# Nanobody mutations against a Paenibacillus PRD domain-containing protein

The target, a PRD domain-containing protein from Paenibacillus (possibly a single domain of it): MFNLNEVMEEIPQKTEASAEKLEIVQTLLTDLRLMSEDISLSIPHTKAVIIGIHLLAFLRRVDLDEYLPEIEPEMFEELSTESIELSKRLFSSYQFPPTRKLDDAEVFFLAVHFEAAKSN

The starting nanobody, numbered sequentially along the chain: DVQLVESGGGSVQAGGSLRLSCAASGKTSGIKSMGWFRQAPGKEREGVAAGSLSGDKTYYADSVKGRFTVSLDNAENTVYLQMNSLKPEDTALYYCAASDFSASLWNSEEVYDYWGQGTQVTVSS

In silico complex, binder last:
Amino acid sequence: MFNLNEVMEEIPQKTEASAEKLEIVQTLLTDLRLMSEDISLSIPHTKAVIIGIHLLAFLRRVDLDEYLPEIEPEMFEELSTESIELSKRLFSSYQFPPTRKLDDAEVFFLAVHFEAAKSN
Amino acid sequence: DVQLVESGGGSVQAGGSLRLSCAASGKTSGIKSMGWFRQAPGKEREGVAAGSLSGDKTYYADSVKGRFTVSLDNAENTVYLQMNSLKPEDTALYYCAASDFSASLWNSEEVYDYWGQGTQVTVSS
Repeated sequence: MFNLNEVMEEIPQKTEASAEKLEIVQTLLTDLRLMSEDISLSIPHTKAVIIGIHLLAFLRRVDLDEYLPEIEPEMFEELSTESIELSKRLFSSYQFPPTRKLDDAEVFFLAVHFEAAKSN
Repeated sequence: DVQLVESGGGSVQAGGSLRLSCAASGKTSGIKSMGWFRQAPGKEREGVAAGSLSGDKTYYADSVKGRFTVSLDNAENTVYLQMNSLKPEDTALYYCAASDFSASLWNSEEVYDYWGQGTQVTVSS
């Protein structure tokens, strides 16, 4: 399982982010660590840094009212139910602006990271 | 971190051949798949070819099937793209990409965590 302090030190070395967004990512990664422990998923340091950078990109998409490319529903067949449910659970802990809803592409591409972590 | 270094780009006449290579270095033990994307001027970047590092699964864009061959060397963490029967429409900046996810999502840019700087391929008529 990743160390939150070490991950949060590395993320700003790899990408630009405001202190506000880094605080949100720290909260989301704290939640992720607890949720992944509940399902016995071990997320290594390198993957947690990648997930943190992905979450920053998500926050930027929310700010800019931008979206990931649409996905076909059949693409979810590539992922375990466990990875999809973890993605949905993590996003449910994030407070979306009133004008933004969670879409399938965000659920899917975050879940890809969780699925990849299961195969390490 | 993982660093990707492309080589083999250049200029060639239509009908010619080029061979691209891309070597991964650094913390490579988690890489499961590698592939090639390209971006022509004024167009969006598109998947070209990709495969598993084990070499047992390869995927191609319809536009390059039968002309391009992707191969992977697991021992060297290297992916190759043999490009035969080149056409002017193959002119693009070619990028190497790597992922710790399987090659089944080979043409989705979002699954690739590591990218090279690109190597130019120019095909003149």

All structures came from modelling, and the effects on binding were predicted from them rather than measured.

1. The first mutation was A to S at position 103, in the nanobody's CDR3, where alanine had made no steady contact with the target. The variant was predicted to bind more avidly than the starting design, and it became the working design. S103 hydrogen-bonded to target E78, as did the backbone of its neighbor S104. Nanobody L105 gained packing against target M75 and F109, while F101 lost its packing on target A116, and V111 on target F109 and V112. The added hydroxyl probably helped by giving the carboxylate a partner and settling the loop against it.

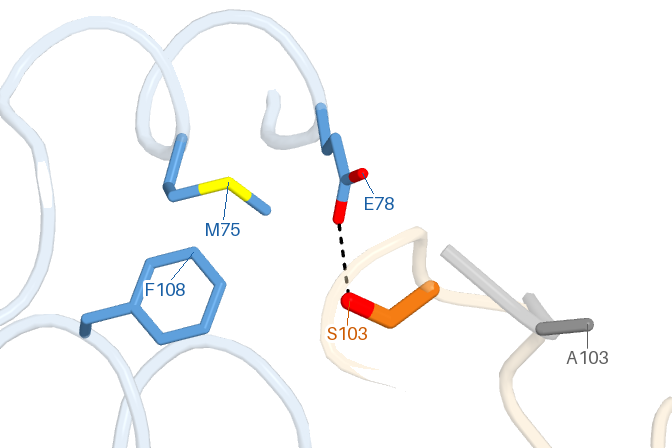
A to S at position 103 near target M75, E78 and F108, with the old binder laid onto the new pose, the old side chain gray, the new one orange and target residues blue. Only one of the repeated predictions is pictured each time, with dashes for its possible hydrogen bonds; a bond that most other predictions lack is treated as absent in the text.

2. This variant combined S to T at position 104 with S to L at position 108, both in CDR3. S104 had hydrogen-bonded to target E78 through its side chain and backbone, and S108 had only grazed target F109. The predicted outcome, relative to the working design, was a large loss. T104 gave up the hydrogen bonds and merely brushed M75 and E78, while L108 packed against target P69 and F109. The salt bridge from framework D1 to target K14 also disappeared, along with D1's like-charge approach to target E10. Either mutation could have been responsible.

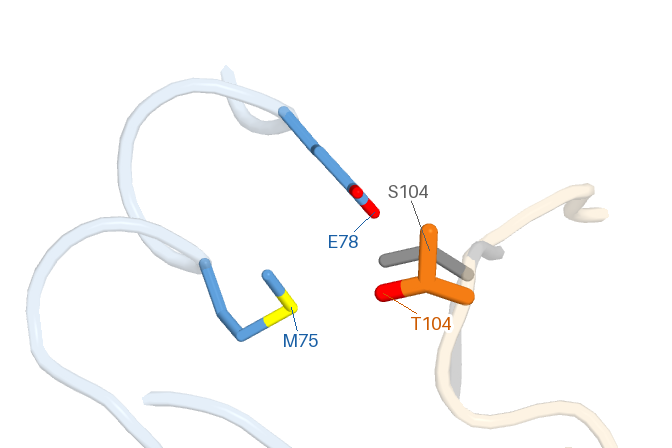
S to T at position 104, with target M75 and E78.

3. Next came K to D at position 27, in CDR1, with F to V at position 101, in CDR3. K27 had lightly touched target T46, whereas F101 had lain against target L79, V112 and E115. Built from the working design, the variant was modelled as much the weaker binder. It could not be placed on the target with confidence, so there were no contacts to interpret. I suspected that valine was too short to replace the ring, but the charge reversal could not be excluded.

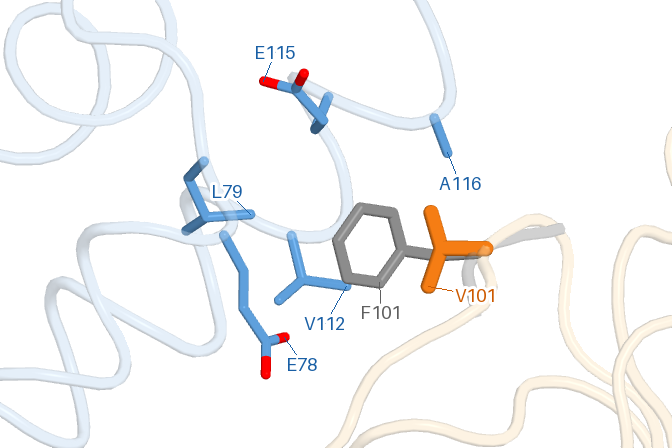
F to V at position 101, with target E78, L79, V112, E115 and A116.

4. The mutation G to S at position 30 changed a CDR1 residue that had no steady target contact. The variant was expected to bind about as well as the working design and was not kept. Serine made no lasting contact either, which suggested that the position lay outside the binding surface.

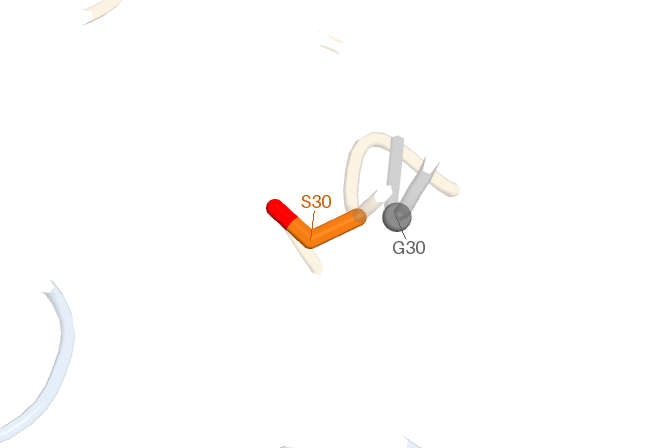
G to S at position 30, with no target residue close enough to be drawn.

5. Here G to S at position 30 was paired with L to Y at position 105. G30 had been clear of the target, while L105 in CDR3 had nestled against target M75, F108 and F109. Compared with the working design, the computed result was a heavy loss. S30 grazed target N120. Y105 kept M75 and F109, reached target I71 and hydrogen-bonded to the backbone of target E70, but lost F108. Since S30 alone had been neutral, tyrosine was the likely cause, its long, flat side chain perhaps fitting this hydrophobic patch less well than leucine.

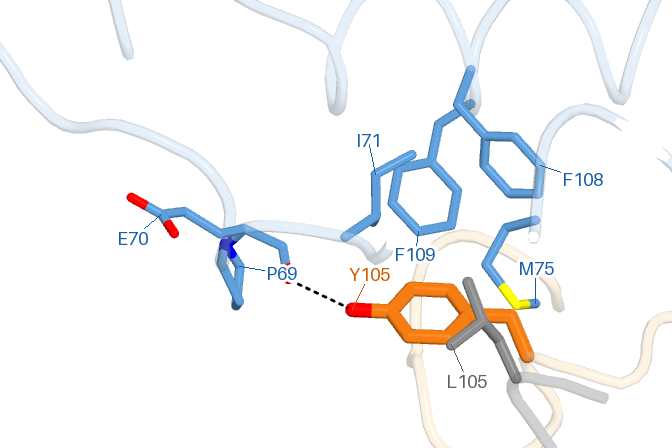
L to Y at position 105, with target P69, E70, I71, M75, F108 and F109.

6. The mutation S to V at position 108 replaced a serine that just reached target F109. Set against the working design, the variant was the weaker binder by prediction. V108 packed on F109, and nanobody F101 picked up contact with target E78, so the contacts did not explain the loss. A branched, nonpolar side chain may have suited this part of the loop poorly.

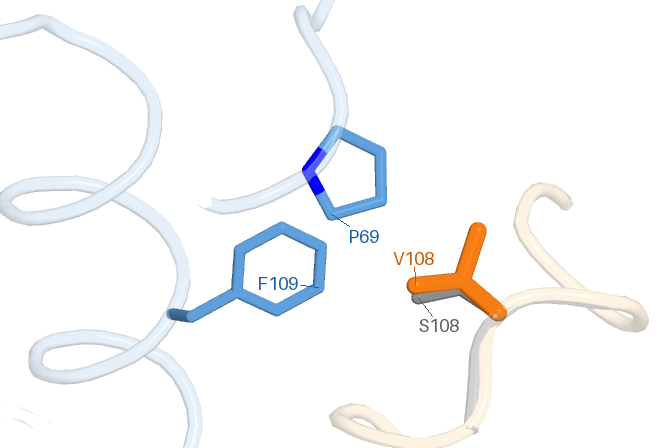
S to V at position 108, with target P69 and F109.

7. The same serine, with its glancing contact to target F109, was then changed by S to L at position 108 alone. This variant was predicted to bind far less avidly than the working design. L108 packed on target P69 instead, and nanobody L105 lost its hold on F109, as though the extra bulk had displaced the loop. This mutation could therefore have accounted for the loss in variant 2, leaving the effect of T104 unknown.

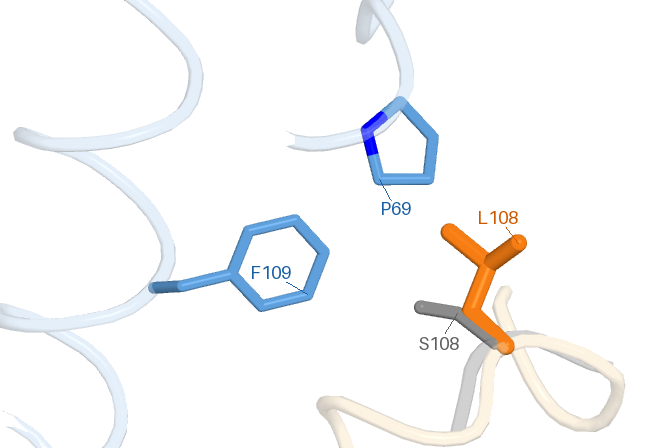
S to L at position 108, with target P69 and F109.

8. The next mutation, S to R at position 104, replaced the serine whose side chain and backbone had both bonded to target E78. The predicted outcome was a gain, and the variant became the working design. R104 kept the backbone hydrogen bond and formed a salt bridge with E78. It also packed along target M75 and hydrogen-bonded to the backbone of target E74. Arginine seemed well matched to this acidic helix, with a positive tip for the carboxylate and an aliphatic stem for the methionine.

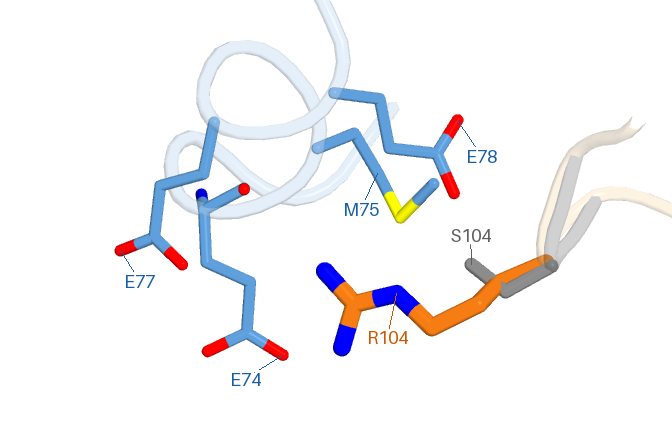
S to R at position 104, with target E74, M75, E77 and E78.

9. With D to S at position 113, the variant changed a CDR3 residue that had formed a salt bridge with target K47 and packed on target I50. It was modelled as a weaker binder than the working design. S113 still rested on I50, and nanobody F101 gained contact with target E78, but the salt bridge was gone. The negative charge was apparently worth having, even with nanobody D100 available to pair with the same lysine.

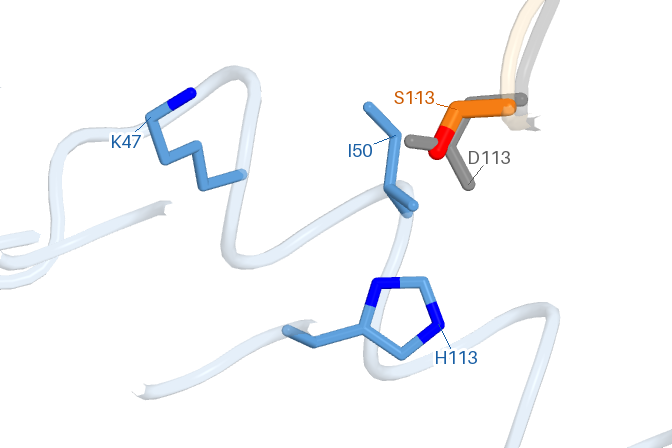
D to S at position 113, with target K47, I50 and H113.

10. The mutation G to S at position 30 returned, now alongside R104, with the glycine still making no steady target contact. Its expected binding was about level with that of the working design, which stayed unchanged. S30 only skimmed target N120, evidently too lightly to matter.

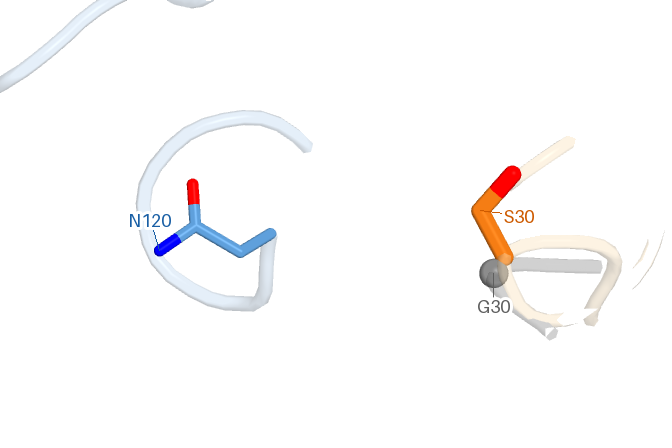
G to S at position 30, with target N120.

11. Next was S to G at position 108, where serine by now packed against target F109. The computed outcome against the working design was a large loss. G108 made no steady contact, although nanobody F101 gained one with target E78. Glycine removed the packing and may also have loosened the loop. Taken with valine and leucine, this suggested a position that needed a side chain, but a small and perhaps polar one.

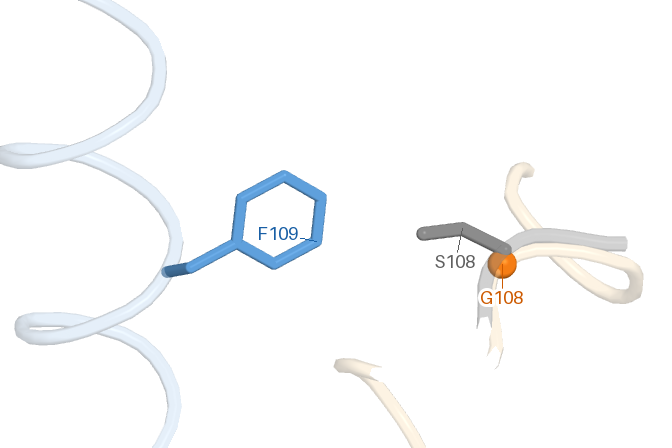
S to G at position 108, with target F109.

12. The mutation F to H at position 101 exchanged the ring that had packed on target L79, V112 and E115. The variant was predicted to be a much weaker binder than the working design. H101 retained only V112 from that group. It hydrogen-bonded to target E78, and nanobody E110 gained a hydrogen bond to target H54, but these apparently could not replace the buried hydrophobic surface. A need for a large nonpolar ring would also fit variant 3.

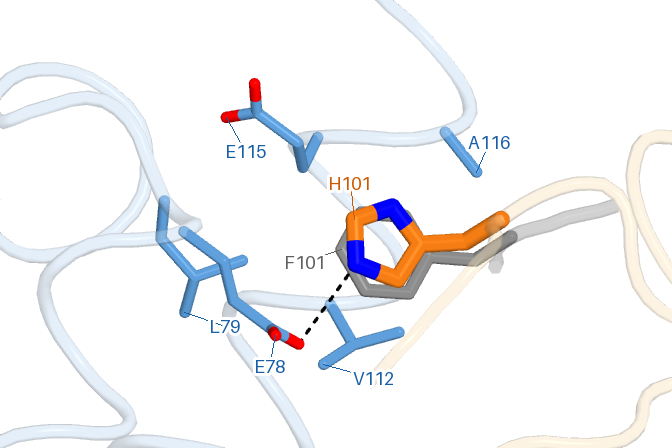
F to H at position 101, with target E78, L79, V112, E115 and A116.

13. In CDR2, G to T at position 55 altered a residue with no steady target contact. The variant was expected to bind about as avidly as the working design and was not carried forward. Threonine also stayed off the target, consistent with CDR2 having little part in this interface.

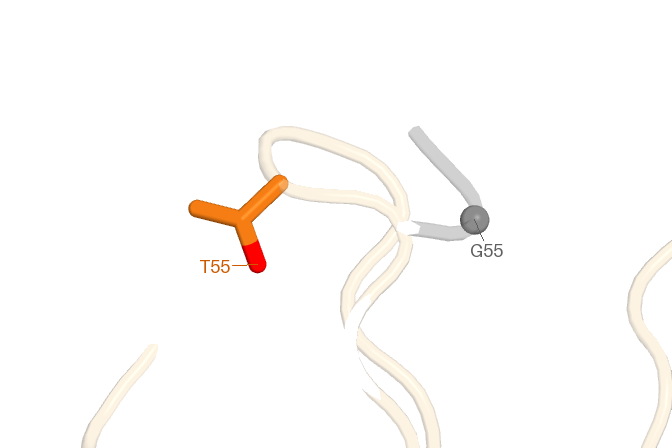
G to T at position 55, with the old binder laid onto the new pose and no target residue near enough to be drawn.

14. This variant joined D to G at position 56, in CDR2, to L to Y at position 105. D56 had made no steady contact, and L105 had packed on target M75, F108 and F109. Relative to the working design, the prediction was a severe loss. G56 remained off the target. Y105 lay against M75 and E78, having left both phenylalanines, and nanobody R104 lost its packing on M75. Tyrosine had never been tried alone, but both variants carrying it had lost F108, which pointed to a poor fit.

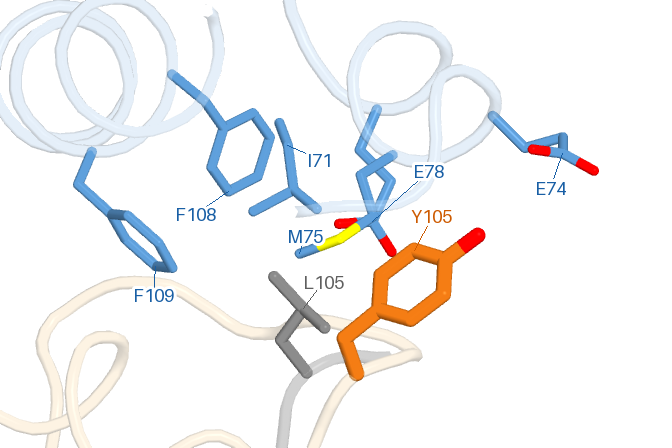
L to Y at position 105, with target I71, E74, M75, E78, F108 and F109.

15. Here G to S at position 30 came with V to I at position 111, in CDR3. G30 had no steady contact, and V111 had only brushed target F109. The variant was modelled as the stronger binder and replaced the working design. S30 again grazed target N120, while I111 packed properly on F109. Because S30 alone had been neutral in this background, the gain most likely came from isoleucine, whose extra carbon could close the gap to the ring.

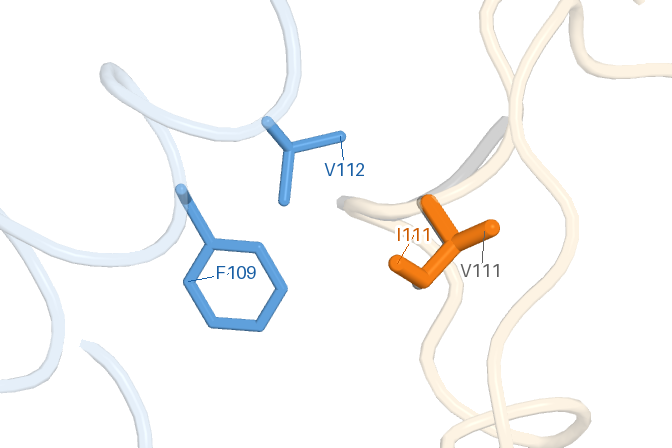
V to I at position 111, with target F109 and V112.

16. This variant combined S to A at position 103 with E to R at position 110, both in CDR3. S103 had hydrogen-bonded to target E78, and E110 had packed on target L68 and F109. It was predicted to bind far less avidly than the working design, and the modelling gave no reliable binding arrangement. Alanine removed the hydroxyl that had helped in variant 1, and arginine may have been unwelcome near target H54 and R61, but the two effects could not be separated.

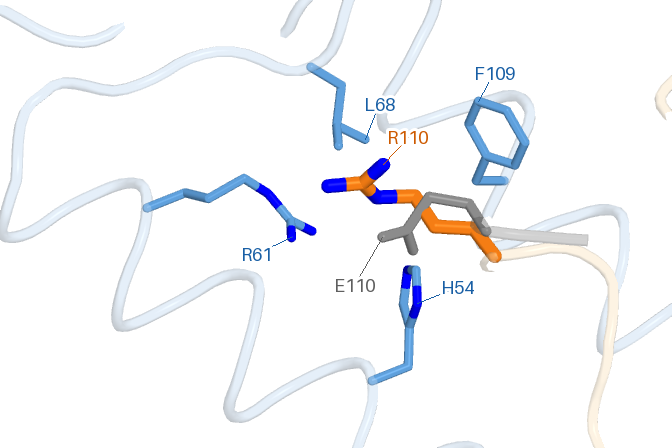
E to R at position 110, with target H54, R61, L68 and F109.

The best design was variant 15, carrying S30, S103, R104 and I111. Its interface was modelled with confidence, and it was predicted to bind far better than the starting nanobody.

Its sequence: DVQLVESGGGSVQAGGSLRLSCAASGKTSSIKSMGWFRQAPGKEREGVAAGSLSGDKTYYADSVKGRFTVSLDNAENTVYLQMNSLKPEDTALYYCAASDFSSRLWNSEEIYDYWGQGTQVTVSS

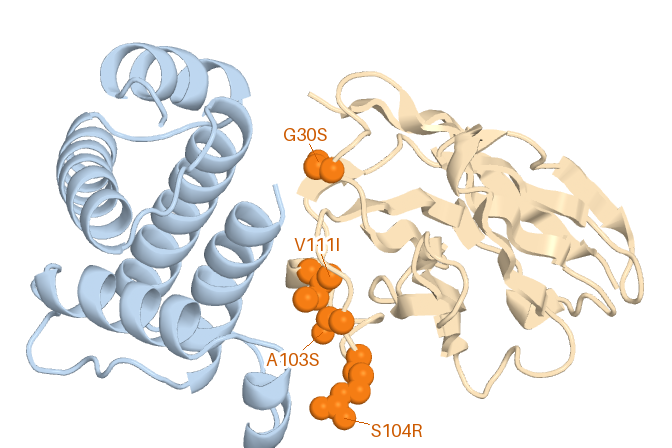
The whole final complex, with the target pale blue, the binder pale orange and the side chains that differ from the start as orange spheres.

The predictions favored a binder that gripped this largely helical surface through CDR3. They preferred a large hydrophobic ring at nanobody position 101, against target L79, V112 and E115, and aliphatic side chains for the aromatic patch: L105 against target M75, F108 and F109, and I111 against F109. Around that core, target E78 was best served by a hydroxyl at position 103 and an arginine at 104, and target K47 by an acid at 113. D100 also paired with K47, and D1 with K14, though neither was varied.

The changes to avoid, on these predictions, were histidine at 101, loss of the charge at 113, and glycine, valine or leucine in place of the small serine at 108. Tyrosine at 105 was probably harmful, and valine at 101 and arginine at 110 were suspect, though each came only with another mutation. Changes at positions 30 and 55, at or beyond the rim of the interface, made little predicted difference.